The target is the bacterial CdiA-CT RNase A domain-containing protein from Pantoea.

Target sequence: MARPPNAISSFTNIDMAEKSVSDAIKVNKEWIKIWAASRPGHNLNIKYDTGKAIGYSLFRGSQKLTPATKVKVVLKYELYNGKPYYILTAFPEV

Starting nanobody, numbered sequentially along the chain: DVQLVESGGGLVHPGGSLRLSCAASGRTFSIKVVGWFRQAPGKDREFVAAITWSSGLTYYADSVQGRFTISRDNDKNSVYLQMNSLKPEDTAVYYCAASLRTGDPENPKEYAYWGRGTQVTVSS

Predicted complex (target, then binder):
């Protein structure tokens, strides 16, 4: 049985999620390009600190939400419709 | 197989500068990424900077952005870390590391080869 997570994270709203993910990809575009060109068998984790609250985390045992300014984006290599990767998941991170 | 040898560490006052070198030898054509990590006493190993071997694309930890510059010299199979505006919190053993694939630059598990480290001490 899987252990419950240490924290739960959520973006403040979908607009902040879309913008922060888009910005994370833009800032990391050259690293992503080199990673994808190798036709990798491994995912790529990228991070970006937006400098502003884009979401929150609720840590196990806490009733207080912690503002998160960073976004983590996980990319999976998979060539589909001419695109070499897709976003597997994304979440805010403190 | 790849060997990495760091040099250039030392004792410097706050606000000073040091230039670290990482000389690579062996099967250097296999290297995709070179990174610098550091470890202060009683702390976890921390990412500092990385550079792609072929293209020279750089990536920096937030704590060193604007103060440190990573670079490479293709002819010498070497990577350098220019450290400016040094602070006491930069005190650590600095390690050079090499990865045979392009992955998460901050993750030490991406790096297959490691140097023995060079001590940097920033003290007033």
């Amino acid at each position: 049985m899987a252990r419950p997570p240490n924290a739960i994270s959520s973006f403040t709203n979908i607009d902040m999620a879309e913008k922060s993910v888009s910005d994370a990809i833009k800032v990391n575009k050259e690293w992503i390009k080199i990673w994808a060109a190798s036709r990798p068998g491994h995912n790529l984790n990228i991070k970006y600190d937006t400098g502003k609250a884009i979401g929150y985390s609720l840590f196990r045992g806490s009733q207080k939400l912690t503002p998160a300014t960073k976004v983590k984006v996980v990319l999976k290599y998979e060539l589909y419709n001419g695109k070499p990767y897709y976003i597997l998941t994304a979440f805010p991170e403190v | 197989d790849v060997q990495l040898v760091e040099s250039g560490g030392g004792l410097v006052h706050p606000g000073g500068s040091l230039r670290l070198s990482c000389a690579a030898s062996g099967r250097t054509f296999s290297i995709k990424v070179v990174g610098w990590f550091r470890q202060a006493p009683g702390k976890d190993r921390e990412f500092v900077a990385a550079i792609t071997w072929s293209s020279g694309l750089t990536y920096y930890a937030d704590s060193v952005q604007g103060r440190f510059t990573i670079s490479r010299d293709n002819d010498k199979n070497s990577v350098y870390l220019q450290m400016n505006s040094l602070k006491p919190e930069d005190t650590a053993v600095y390690y050079c590391a090499a990865s045979l694939r392009t992955g998460d630059p901050e993750n030490p598990k991406e790096y297959a080869y490691w140097g023995r480290g060079t001590q940097v001490t920033v003290s007033s």

Every structure and outcome here comes from computational prediction, and none from measurement.

What does A50->S + Y59->F + G103->E + E106->Q do to the binder? It scores far below the starting design, which remains the current lead. Originally, the binder's A50 grazes target W31, Y59 rests against it and the G103 backbone hydrogen-bonds to it, while E106 forms a salt bridge with target K47. The variant cannot be placed reliably, and no single edit can be blamed.

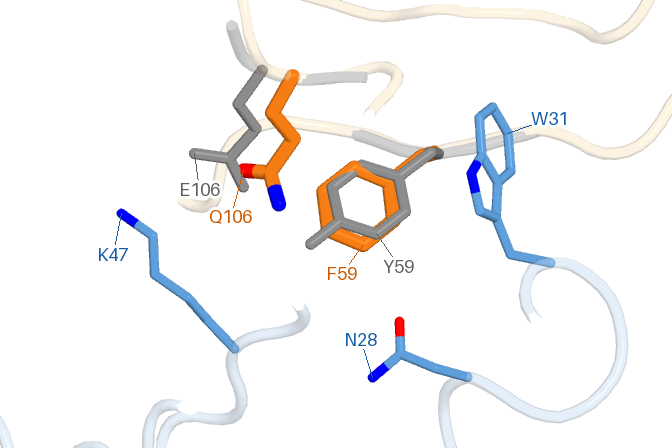
Y59->F and E106->Q overlaid on the earlier pose near target N28, W31 and K47, with old side chains gray, new ones orange and target residues blue. The close-ups each come from a single predicted structure, whose polar contacts are dashed; the description keeps to bonds found in a majority of the models.

How does the binder's CDR3 loop take R101->T + T102->W + G103->M + D104->K? The result is a much poorer predicted binder. In the current lead, this stretch touches target W31, I34, W35, H42 and N45. Added bulk or the reversed charge may disrupt that fit, but no dependable structure emerges to show it.

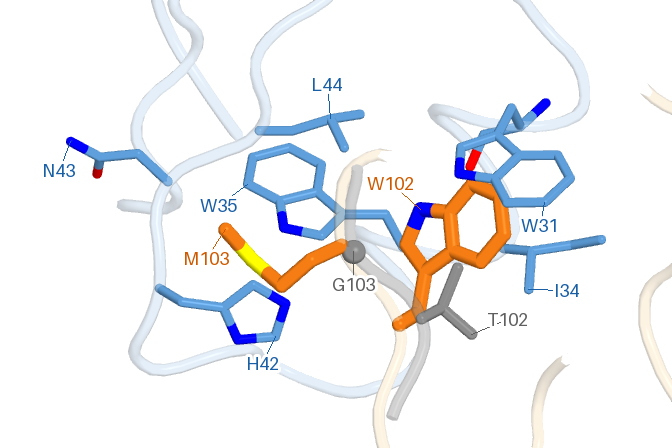
T102->W and G103->M overlaid on the earlier pose near target W31, I34, W35 and H42.

What about T102->V alone? It scores above the start and becomes the current lead. Like threonine, valine nestles against target W31, I34 and W35, with its backbone hydrogen-bonded to target H42. Exchanging a hydroxyl for a methyl preserves the shape and probably suits these nonpolar neighbors better.

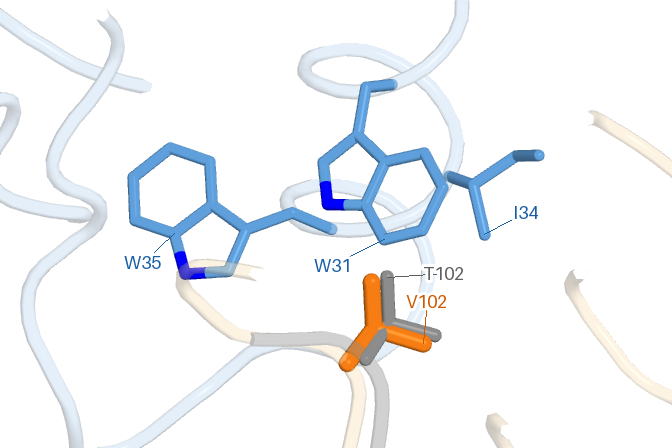
T102->V beside target W31, I34 and W35.

Where does F29->S + T52->H + N107->D + E110->W take the design? It is a better predicted binder, and all four edits carry forward. Binder H52 reaches target I34 as well as the W31 that threonine touched, and W110 lies against target H42, where glutamate had no steady partner. Binder positions 29 and 107 still make no lasting contact, and D104 loosens from target N45. The new rings plausibly supply the gain, though neither is tested alone.

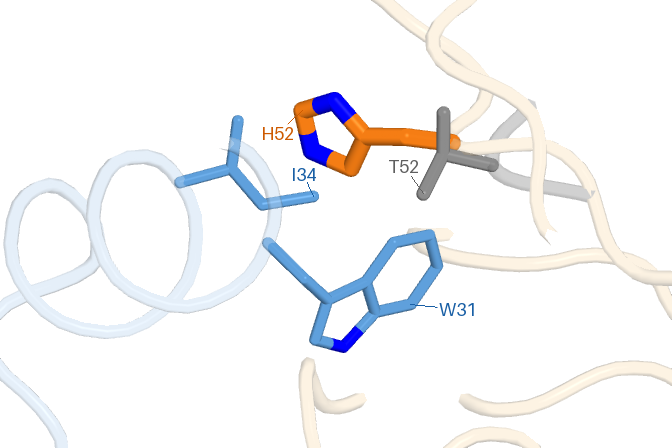
T52->H beside target W31 and I34.

What follows from H52->N + P105->L? The pair scores below the current lead. Binder N52 still touches target W31 and I34, and L105 takes over proline's contact with W31. Nearby, binder T58 and D104 gain hydrogen bonds, but V33 and G103 lose their links to target W31, and V102 leaves target I34. This round cannot separate the two edits.

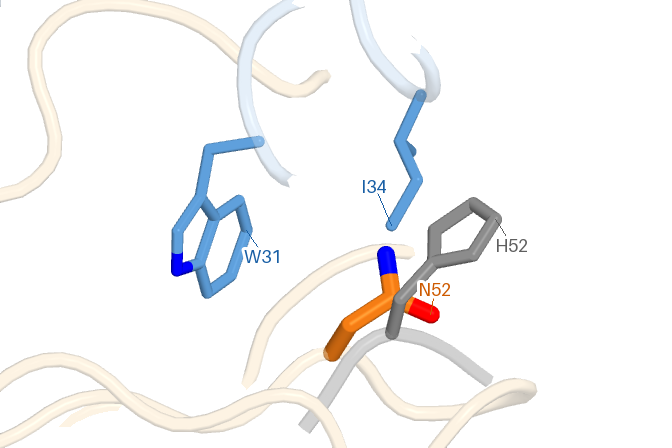
H52->N beside target W31 and I34.

How does S55->E + L57->F + D104->E + E106->R compare? It is expected to be a much weaker binder, with no trustworthy placement. Binder L57 had rested on target E30, W31 and I34, and E106 had paired with target K47. Arginine would turn that attraction into repulsion, one possible cause among several.

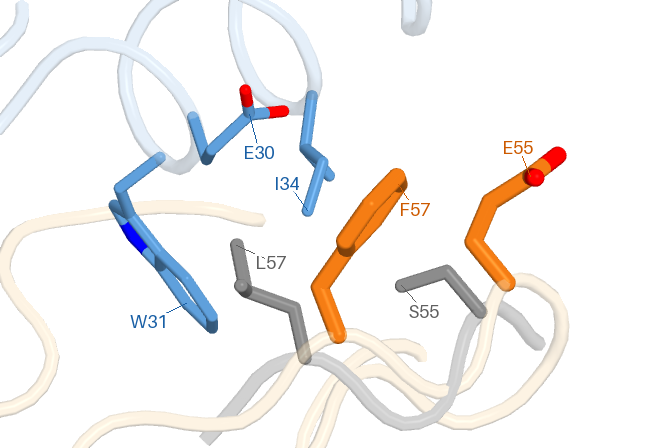
L57->F and S55->E near target E30, W31 and I34.

What happens with H52->V + D104->T? It is inferior by the score. Binder V52 keeps histidine's partners, target W31 and I34, while T104 sits against target N45 and hydrogen-bonds to its backbone, where aspartate only brushed past. These contacts do not explain the decline.

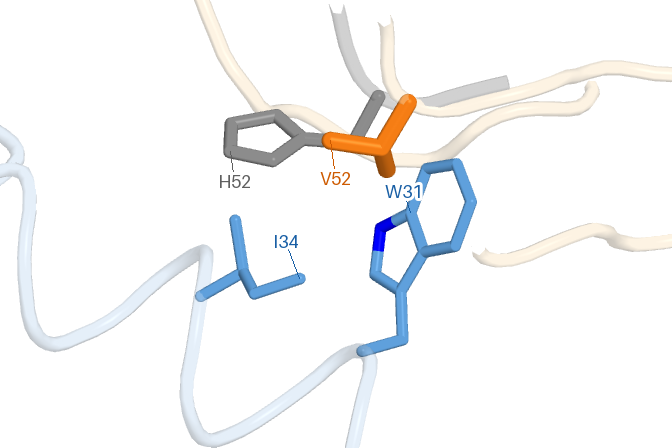
H52->V beside target W31 and I34.

And V33->L + G103->S + D104->K + P105->V? This variant scores far below the current lead and finds no convincing position on the target. Binder V33, G103 and P105 all engaged target W31, so larger side chains may crowd that ring, although the charge reversal at 104 could also matter.

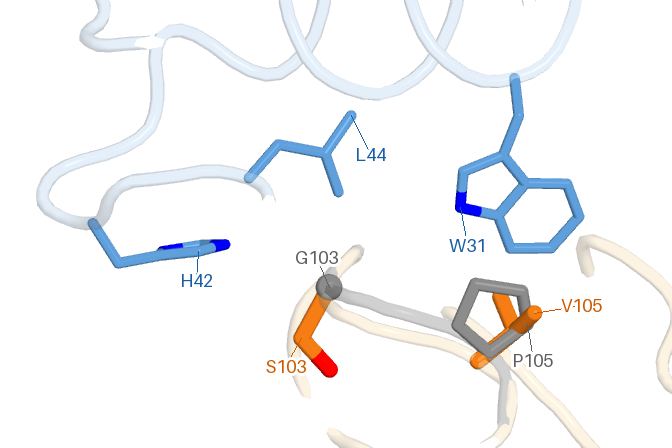
G103->S and P105->V overlaid on the earlier pose near target W31, H42 and L44.

What comes of A50->L + L57->I + Y59->F + D104->V? It is a far poorer predicted binder, too uncertainly placed to read new contacts. Binder L57 and Y59 had leaned on target W31, while A50 had no steady contact and D104 only faint ones. A more hydrophobic surface is apparently not enough, even around a tryptophan.

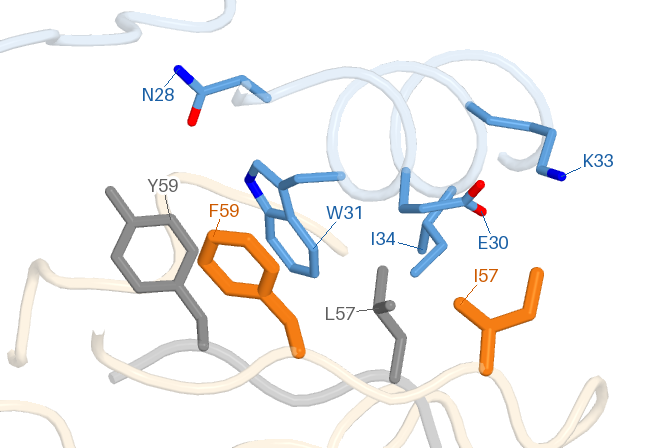
L57->I and Y59->F near target E30, W31 and I34.

How does L57->F + R101->L + V102->F + E106->A fare? It is greatly inferior by the score, and its placement is unresolved. Alanine cannot keep the salt bridge to target K47, and phenylalanine may be too large where binder V102 met target W31, I34 and W35.

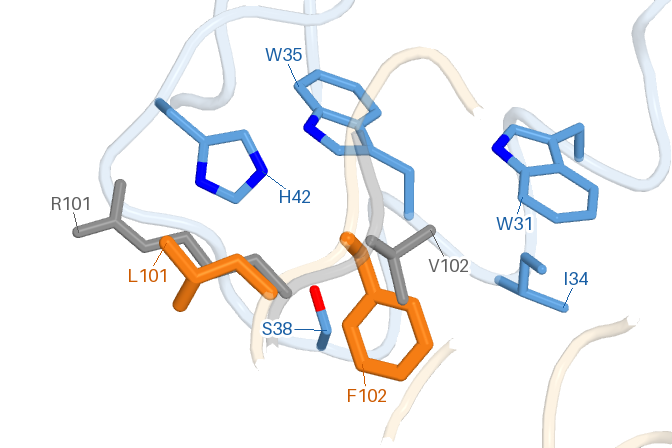
V102->F and R101->L overlaid on the earlier pose near target W31, I34, W35 and H42.

What is the effect of L57->N + R101->I + D104->E + P105->K? It scores about level with the current lead and is not kept. Binder N57 trades leucine's packing for a hydrogen bond to target E30, while I101 and K105 still touch target H42 and W31, respectively. The longer E104 settles against target L44 and N45 and hydrogen-bonds to the latter, but the salt bridge to target K47 disappears. Gains and losses may cancel.

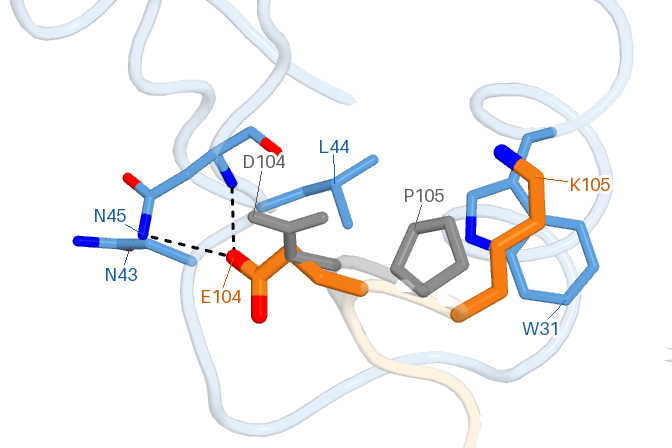
D104->E and P105->K near target W31, L44 and N45.

Where does S29->F + H52->F + P105->L + A112->S land? It scores far below the current lead. Binder positions 29 and 112 have no steady contact either way, and F52 and L105 keep their predecessors' partners. However, binder V33 loses target W31, and L57 loses both W31 and I34, suggesting that the new side chains displace their neighbors.

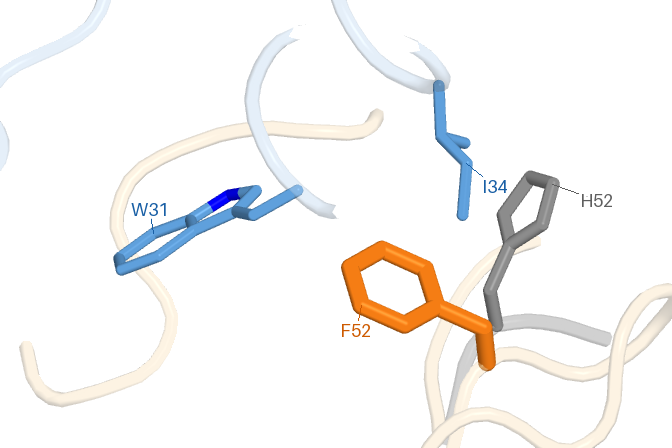
H52->F beside target W31 and I34.

What does V102->F do by itself? The variant is expected to be a much weaker binder. Valine fitted against target W31, I34 and W35, whereas phenylalanine yields no reliable complex. This time the loss belongs to one edit, and the likeliest reading is that the site lacks room for a ring.

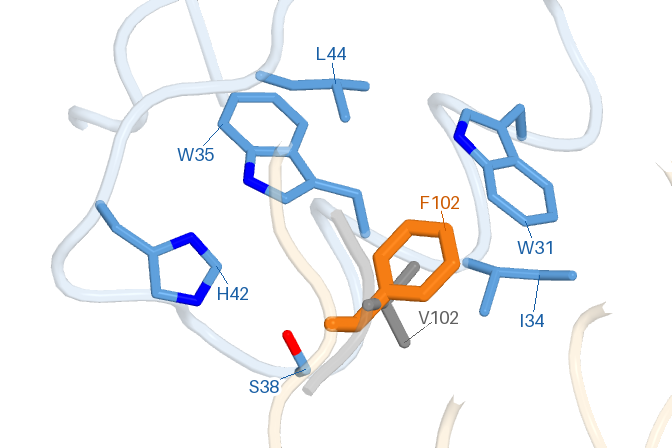
V102->F near target W31, I34, W35 and H42.

How about A50->I + L57->M + Y59->P + E106->D? The score is essentially unchanged, so the current lead stays. Binder I50 adds contact with target W31, M57 and P59 retain the old partners, and D106 still pairs with target K47. Binder D104 also gains hydrogen bonds to target N45, so extra contacts need not raise the score.

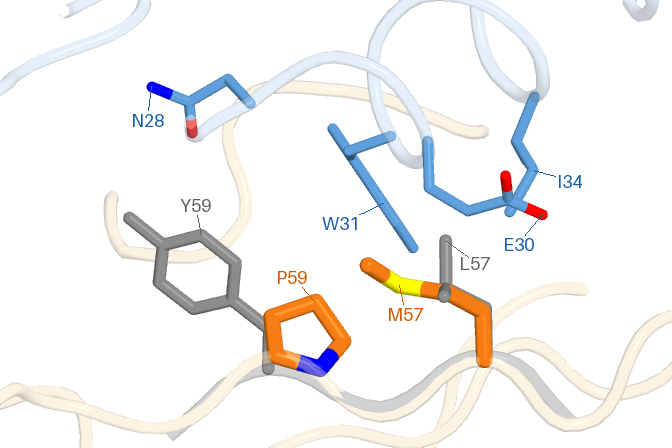
L57->M and Y59->P near target E30, W31 and I34.

What does R101->K + P105->L bring? It is superior by the score and becomes the current lead. Binder K101 stays against target H42, and L105 against target W31. Around them, the binder's G103 backbone switches its hydrogen bond from target W31 to the backbone of N45, D104 bonds to N45 too, and the T58 backbone picks up W31. Binder V33 releases target W31, and V102 releases target I34. Since P105->L also appeared in two losing rounds that replaced H52, its value may depend on that histidine, or lysine may supply the gain.

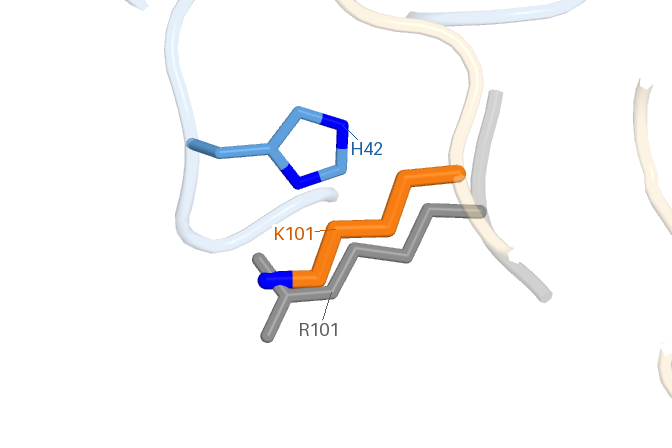
R101->K beside target H42.

What results from S55->L + L57->I + L105->V + E106->A? It is a much poorer predicted binder, lacking any credible placement. Both replaced leucines touched target W31, and side chains that branch nearer the backbone may fit less well there. Alanine also gives up the charge that paired with target K47.

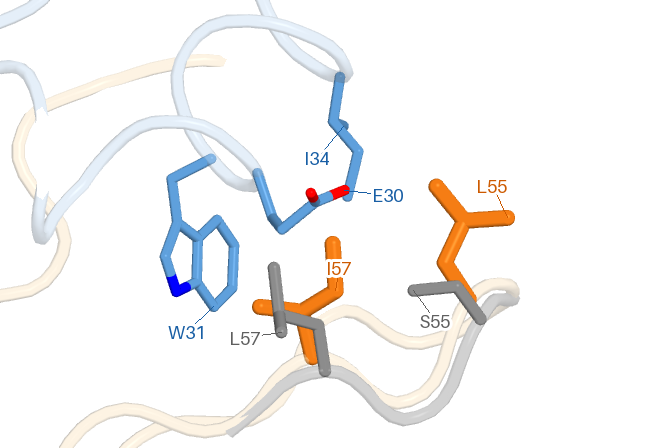
L57->I and S55->L overlaid on the earlier pose near target E30, W31 and I34.

How does the design respond to S30->R? It scores about the same, and the edit is not retained. Neither serine nor arginine at this CDR1 position steadily touches the target, which probably explains the indifference.

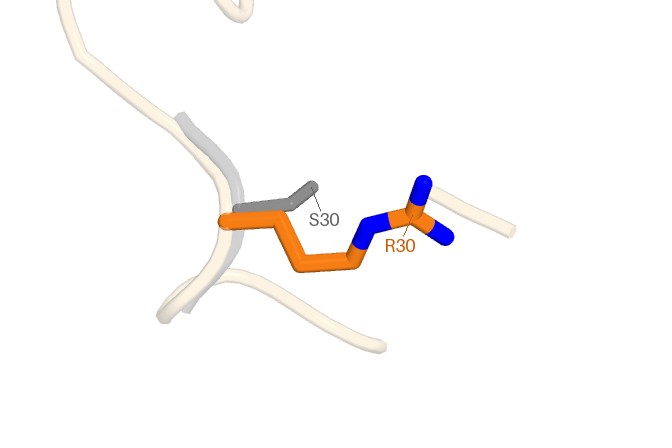
S30->R, with no target residue close enough to draw.

What about H52->L + K101->R + V102->I + W110->E? It scores far below the current lead. The first three positions keep their partners, but binder E110 loses tryptophan's contact with target H42. Binder L57 also leaves target I34, and G103 loses its backbone bond to target N45. A new salt bridge from binder D62 to target K70 evidently does not compensate.

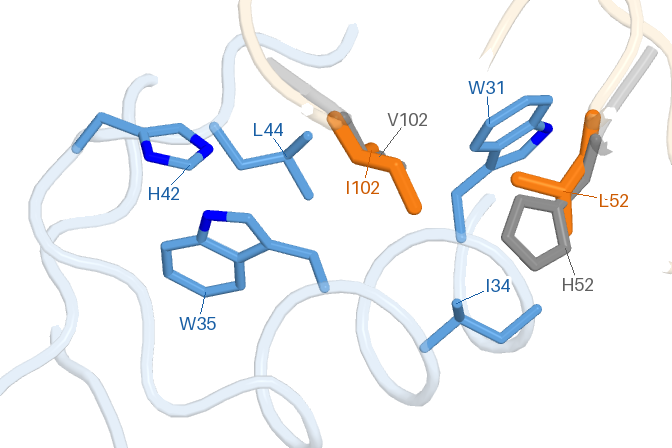
V102->I and H52->L near target W31, I34, W35 and H42.

And D104->Y on its own? It is expected to be a far weaker binder. Aspartate lay against target N45, hydrogen-bonded to it and formed a salt bridge with target K72. Tyrosine touches target N43 and N45 and hydrogen-bonds to N43, but has no charge to offer K72. Losing the aspartate's polar links probably causes the drop, even though binder D62 again pairs with target K70.

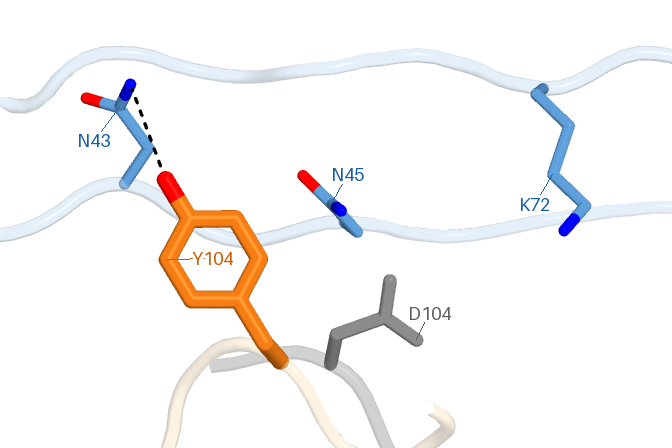
D104->Y near target N43, N45 and K72.

The best design overall carries F29->S + T52->H + R101->K + T102->V + P105->L + N107->D + E110->W. It is a far better predicted binder than the start, with moderate confidence in its modelled interface.

Final sequence: DVQLVESGGGLVHPGGSLRLSCAASGRTSSIKVVGWFRQAPGKDREFVAAIHWSSGLTYYADSVQGRFTISRDNDKNSVYLQMNSLKPEDTAVYYCAASLKVGDLEDPKWYAYWGRGTQVTVSS

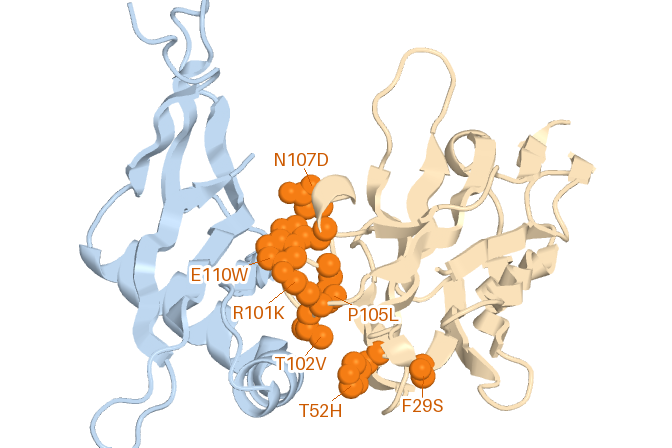
The final complex, with the target pale blue, the binder pale orange and side chains changed from the start as orange spheres.

The predictions favor a binder that surrounds the target's helical W31 with closely fitting rings and nonpolar side chains: H52, L57, Y59, V102 and L105. The clearest preference is for a small nonpolar residue at binder 102, where valine beats both threonine and phenylalanine. Histidine looks preferable at 52 and glycine at 103, although both were only changed alongside other positions. Binder 57 and 59 tolerate some alternatives in combination.

Beside that patch, the predictions favor binder K101 and W110 against target H42, an acidic residue at 104 for target N45 and K72, and another at 106 for target K47. They argue against a bulky ring at 102 or tyrosine at 104 and, less directly, against adding a side chain at 103 or removing the negative charge at 106.